A surface that mixes tyrosine rings with charges of both signs poses a chemical problem: a binder must cover the rings without leaving nearby charged groups cut off from water and unpaired. The target here, the Escherichia coli HTH-type transcriptional regulator ZntR, presented such a surface to a 78-residue minibinder. All structures and outcomes below were computed rather than measured, and experiments might show different effects on binding.

Target sequence: MYRIGELAKMAEVTPDTIRYYEKQQMMEHEVRTEGGFRLYTESDLQRLKFIRHARQLGFSLESIRELLSIRIDPEHHTCQESKGIVQERLQEVEARIAELQSMQRSLQRLNDACCGTAHSSVYCSILEALEQGASGVKSGC

Starting binder sequence: SMSGLIRRTLERVVADLAARGFPPEKIRPFGRRFTAIVDDDGDDGDEDDHLALMALMMEDYFGLTEAEARRMVRRAAQ

Here is the predicted structure of the unmutated complex.
Amino acid sequence: MYRIGELAKMAEVTPDTIRYYEKQQMMEHEVRTEGGFRLYTESDLQRLKFIRHARQLGFSLESIRELLSIRIDPEHHTCQESKGIVQERLQEVEARIAELQSMQRSLQRLNDACCGTAHSSVYCSILEALEQGASGVKSGC
Amino acid sequence: SMSGLIRRTLERVVADLAARGFPPEKIRPFGRRFTAIVDDDGDDGDEDDHLALMALMMEDYFGLTEAEARRMVRRAAQ
């Protein structure tokens, strides 16, 4: 059995985060001590670590609730249900990668258009390209 | 109870969220839940823990990234 401060340290979260998850009905304390302190089990620690790992992958609270419901009652759920939740998150990540790759290509073109000399900014093709937008970049070195 | 810093930070974050177009029916539950958690333990957490919770809850309630939420909270706390 753990107190909230011990649980928080072991799971690398704050006590506020544990209380937040209790308010969200994703965590619960088993009992209180005679002094009124909340007590948690090893199962609660593993649940909290599960939630933390899912958050690190960017799952929404609703997706985490679905994953938790499968974890608690695996006999009434299929592996395809968990896979569907993961596939949806994976698609979001893949879309973001494509956006960042587009930004990277645009920044690379801007970087290549200017030789980075000490010349006056009056002739800077980077500044001109940003004023024109989109694909108006000229190679001006 | 919340410190003056945390109260002002929350007010500024709520105003910023409203300015970004988030509806009151999302903002009010966020503020109520945050306040309930912070007030429940009195002085149990320090101000940094309360600010970290605020940012965490902003990710969940408004779909902000961790970086966006932390930046908004830091600016509001200044």

Each step changed binder residues in the baseline, meaning the best design up to that point.

## Step 1: D40Y

With D40Y, predicted affinity fell sharply. Binder D40, in helix 2, had formed a salt bridge with target R38, which a neutral tyrosine could not preserve. That loss may have mattered, but the variant could not be placed reliably on the target, so its new contacts were unknown. The starting design remained the baseline.

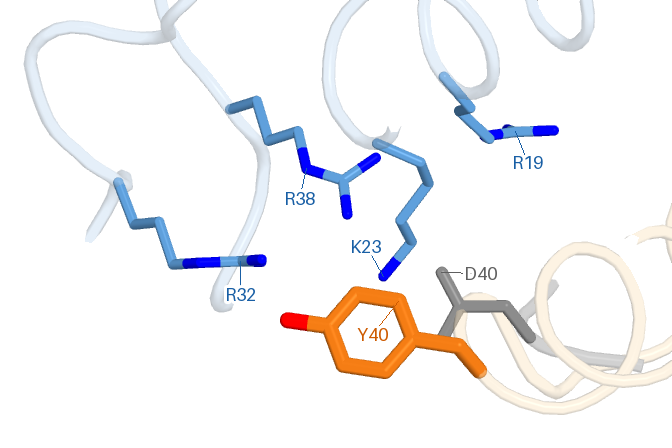
D40Y is shown with target R19, K23, R32 and R38, with the old side chain gray, the new one orange and target residues blue. Here and below, any dashes link polar atoms that lie close in one sampled model; a bond that most other predictions lack is treated as absent in the text.

## Step 2: D40Y/D60Y

D40Y/D60Y ranked far worse than the baseline and was set aside. In helix 3, binder D60 had hydrogen-bonded to target Y20, rested against target Y20 and L61, and paired with target R55. The variant gave up two carboxylates and had no dependable binding arrangement. Since D40Y alone was already costly, the effect of D60Y could not be separated.

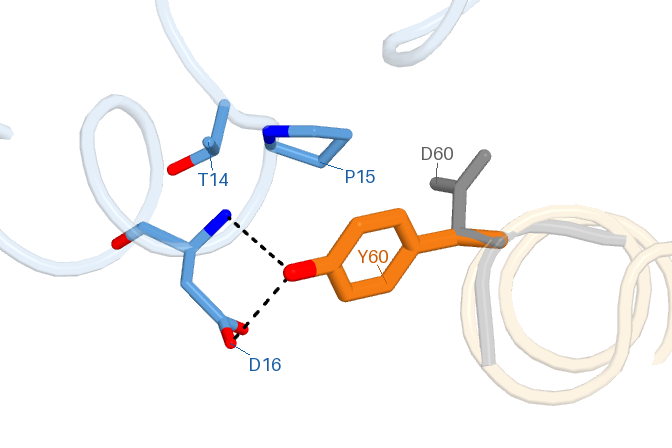
D60Y is shown with target T14, P15 and D16, with the old binder laid onto the new pose.

## Step 3: M57V

M57V came out ahead in the prediction and became the baseline. At this helix 3 position, both the flexible methionine and the shorter, branched valine lay against target Y20. Elsewhere, binder R33 gained contact with target Y20 and binder I37 with target D16, while binder H50 lost its hydrogen bond to that aspartate. The benefit may therefore have come from the way neighboring side chains settled.

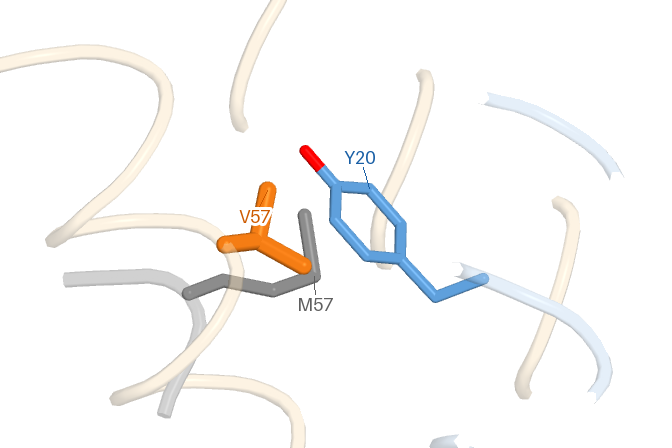
M57V is shown beside target Y20.

## Step 4: R33L/L53V

Predicted affinity fell steeply with R33L/L53V, and the baseline stood. In helix 2, binder L33 kept the arginine's contacts with target Y20 and K23 but could not supply its hydrogen bond to target Q24. In helix 3, V53 still met target D16 but, unlike leucine, did not reach target Y20.

Binder Y61 also lost its packing against that ring, and binder D60 its hydrogen bond to target Q24. These losses perhaps outweighed new contacts, which included a salt bridge from binder D40 to target R19, but neither change could be blamed alone.

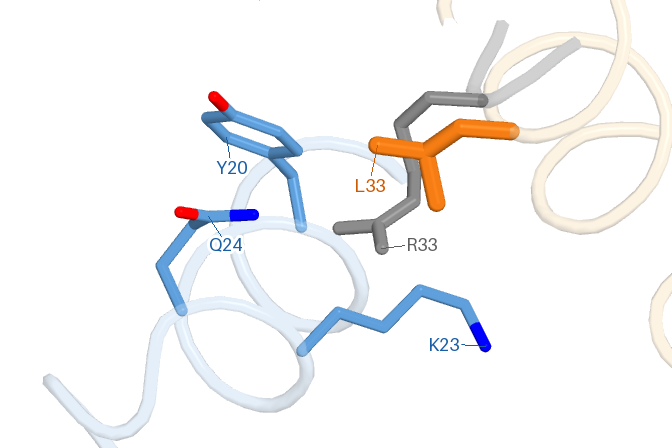
R33L is shown with target Y20, K23 and Q24.

## Step 5: G42Q/L53Q/E59Y

G42Q/L53Q/E59Y came out far behind in the prediction and was not kept. The binder's loop residue G42 had only grazed target R19, its L53 had lain against target D16 and Y20, and its E59, in helix 3, had paired with target R55. Reduced loop freedom, altered packing and a lost charge were all possible causes, with no trustworthy complex to distinguish them.

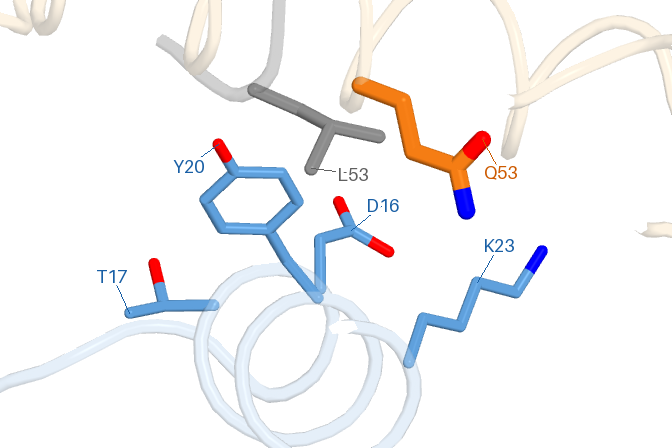
L53Q is shown with target D16, T17, Y20 and K23.

## Step 6: V57Y/D60Y/Y61I

The V57Y/D60Y/Y61I variant ranked far worse, leaving the baseline in place. All three original helix 3 residues had touched target Y20, and binder D60 had also made hydrogen bonds to target Y20 and Q24 and a salt bridge to target R65. Two new tyrosines may have crowded this patch as the carboxylate disappeared, although the binder's placement was too uncertain to confirm it.

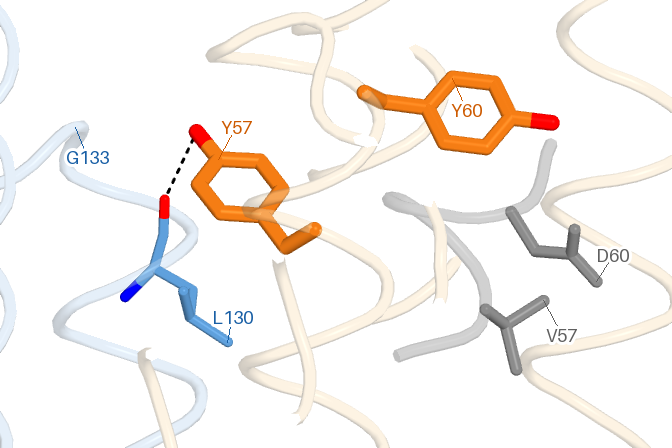
D60Y and V57Y are shown with target L130 and G133, with the old binder overlaid on the new pose.

## Step 7: D43K/L56Q/E66Q

D43K/L56Q/E66Q brought a large fall in predicted affinity and was dropped. Binder D43, in the loop, had sat near the like charge of target D16, so lysine might have relieved a repulsion. However, binder L56, in helix 3, had covered target T17, Y20, Y21 and L61, and binder E66, in helix 4, had paired with target R55. The glutamines removed nonpolar surface and a charge, plausibly outweighing any relief. No reliable complex emerged.

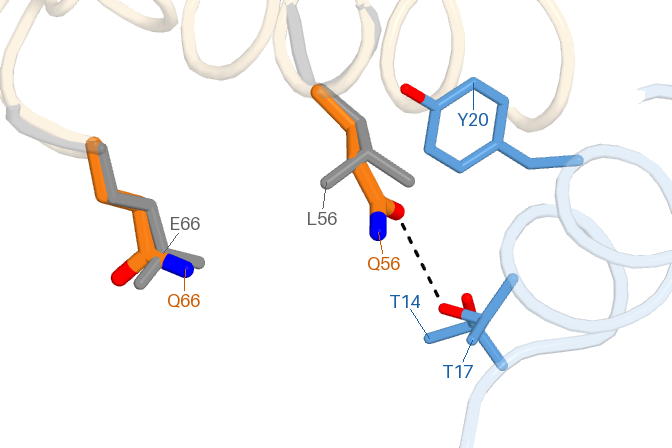
L56Q and E66Q are shown with target T14, T17 and Y20, with the old binder laid onto the new pose.

## Step 8: R33L/A36D/V57M

Predicted affinity rose with R33L/A36D/V57M, and all three changes entered the baseline. Binder L33 lay against target Y20 and K23, without the arginine's hydrogen bond to target Q24. Position 36, in helix 2, made no persistent target contact before or after, and the restored M57 met target Y20 as valine had.

Binder H50 regained its hydrogen bond to target D16, binder I37 reached target K23, and binder L56 shifted from target Y21 and L61 to R55. Binder D60 lost its bond to target Q24. Removing a positive charge and adding a negative one may have suited the region around target K23, but no single change could be credited.

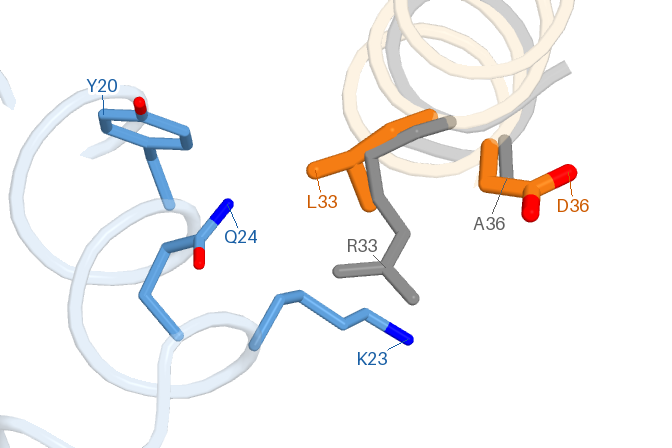
R33L and A36D are shown with target Y20, K23 and Q24.

## Step 9: D41A/G45S

D41A/G45S ranked slightly better and was carried forward. In the binder's loop, D41 had formed a salt bridge with target R19 while sitting close to the negative target D16. Alanine only brushed those residues, giving up attraction and repulsion together. Binder S45 added a hydrogen bond to target D16 where glycine had made no lasting contact.

Binder I37 also gained contact with target R19, and binder D44 with target P15. Presenting a neutral hydroxyl to the target's aspartate, instead of another acid, may explain the pair's small advantage.

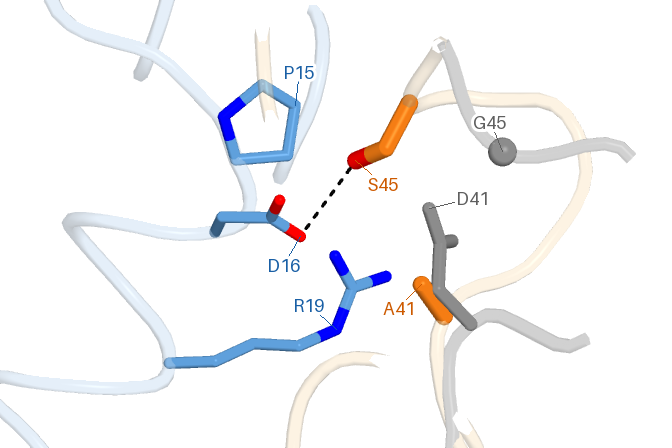
D41A and G45S are shown with target P15, D16 and R19.

## Step 10: L53N/Y61F

L53N/Y61F left predicted affinity about level, so the baseline was retained. Binder N53 kept contact with target D16 but not Y20. Residue 61 only skimmed target Y20 and Q24, with or without its hydroxyl. A new salt bridge from binder D40 to target R19 may have offset packing lost there and at target P15.

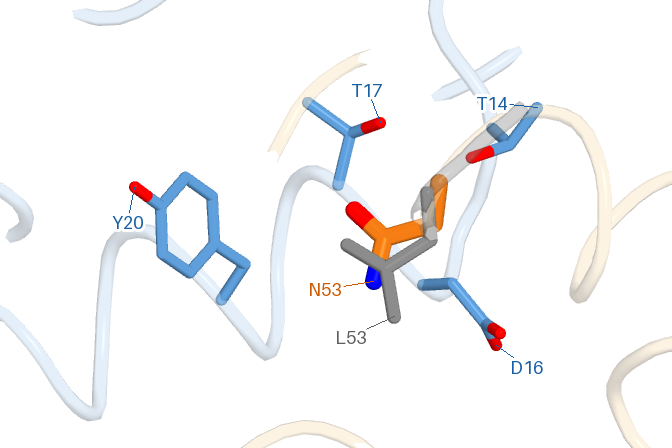
L53N is shown with target T14, D16, T17 and Y20.

## Step 11: L53V/Y61F

L53V/Y61F ranked about the same as the baseline and was not adopted. Here binder V53 preserved leucine's contacts with target D16 and Y20, while F61 remained peripheral. Binder D36 and D40 picked up contacts with target K23, and binder D60 no longer packed against target Y20. These exchanges appeared to balance.

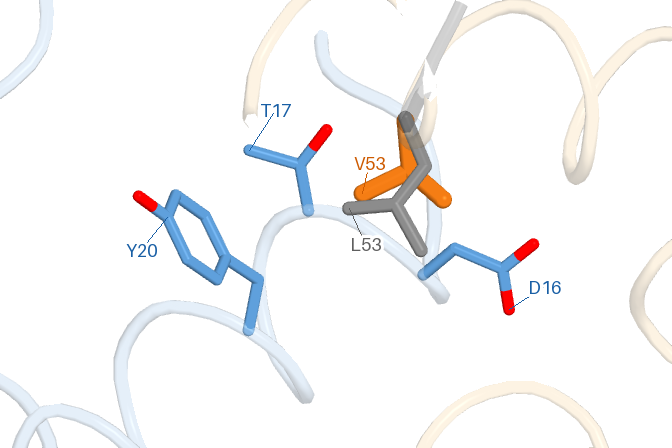
L53V is shown with target D16, T17 and Y20.

## Step 12: A41H/D44W/D60M

With A41H/D44W/D60M, the design fell far behind in the prediction and was discarded. Binder A41 had made only glancing contacts, but D44 in the same loop had touched target P15 and paired with target R19. Binder D60 had hydrogen-bonded to target Y20 and paired with target R55. Replacing both acids with larger nonpolar groups probably sacrificed useful pairings, though the new arrangement was too doubtful to interpret.

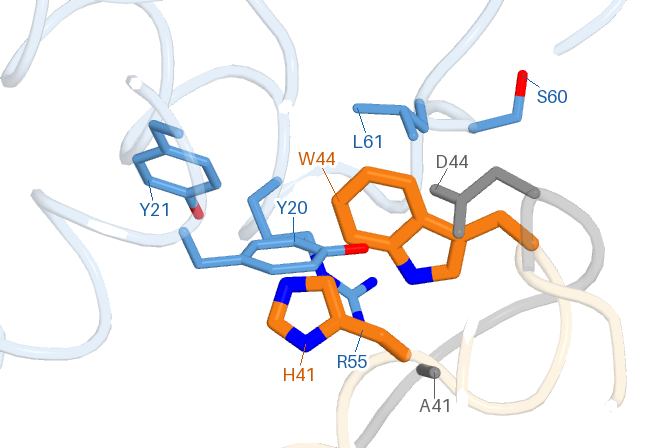
D44W and A41H are shown with target Y20, Y21, R55, S60 and L61, with the old binder overlaid on the new pose.

## Step 13: L53V

L53V alone made no clear difference to predicted affinity, and the baseline kept its leucine. Valine touched target D16 but not Y20, while binder D36 gained contact with target K23, and binder D40 and S45 with target R19. This tolerance suggested that the large loss in step 4 depended on the combination or the surrounding sequence, since L33 and V53 were together here too.

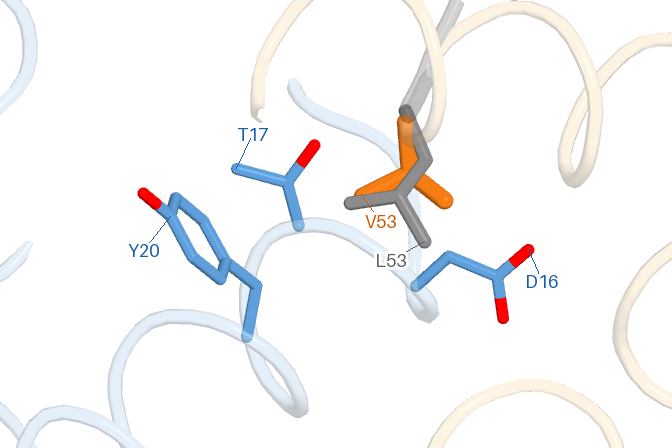
L53V is shown beside target D16, T17 and Y20.

## Step 14: S45R

S45R ranked slightly worse, so serine stayed. Although arginine could in principle pair with target D16, it found no steady partner, and the serine's hydrogen bond was lost. Binder D44 also let go of target P15 and R19. New salt bridges from binder D36 and D40 to target K23 may have softened the cost.

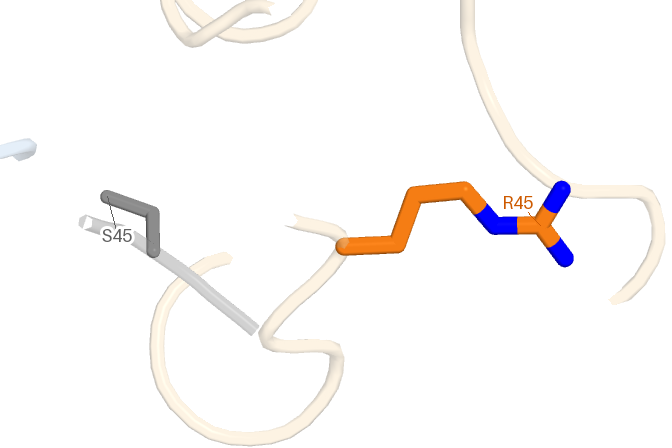
S45R is shown with the old binder laid onto the new pose and no target residue near enough to draw.

## Step 15: D49F/H50Y/L56S

Under D49F/H50Y/L56S, predicted affinity fell heavily, and the baseline was unchanged. Along binder helix 3, D49 had rested on target T14, H50 had hydrogen-bonded to target D16, and L56 had lain against target Y20 and R55. Enlarging two side chains while shrinking the third may have spoiled the fit of this face, but no credible placement was available to show which change mattered.

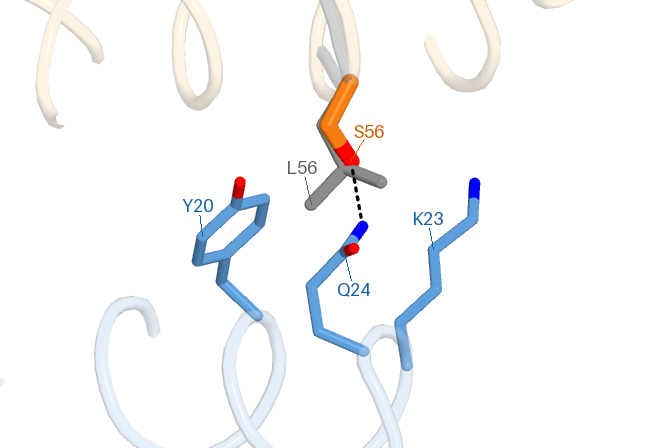
L56S is shown with target Y20, K23 and Q24, with the old binder overlaid on the new pose.

## The resulting design

The best design was that of step 9, which differed from the start by R33L/A36D/D41A/G45S. It ranked far better than the start, and its interface was predicted with confidence.

Final binder sequence: SMSGLIRRTLERVVADLAARGFPPEKIRPFGRLFTDIVDDAGDDSDEDDHLALMALMMEDYFGLTEAEARRMVRRAAQ

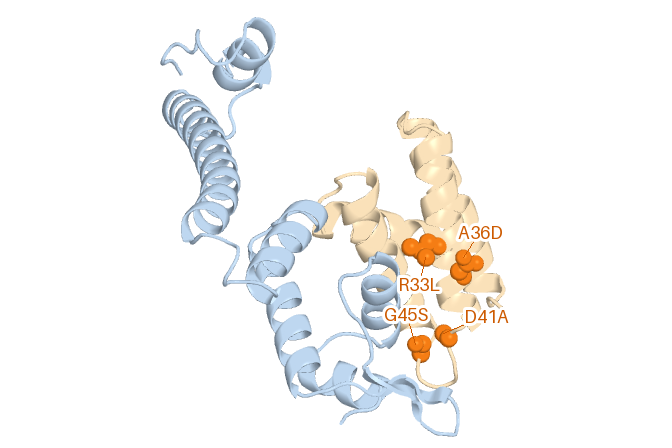
The final complex is shown with the target pale blue, the binder pale orange and the side chains that differ from the start as orange spheres.

The predictions favored a binder that surrounded target Y20 with nonpolar side chains, here L33, I37, L53, L56 and M57. There was some latitude: valine at 57 appeared in an improved design, and position 53 accepted valine, or asparagine alongside Y61F, in the final background. Around this center they favored matched polar groups, with binder D60 engaging target Y20 and R55, binder D44 pairing with target R19, and binder S45 and H50 hydrogen-bonding to target D16. Binder D49 rested on target T14, and a small neutral residue at 41 was mildly favored together with S45.

The changes to avoid on direct evidence were tyrosine at binder position 40 and, less strongly, arginine at 45. Every variant that replaced binder D60 or made L56 polar also ranked far worse. Those changes always came with others, so the case for an acid at 60 and a nonpolar side chain at 56 remained an inference from the predictions.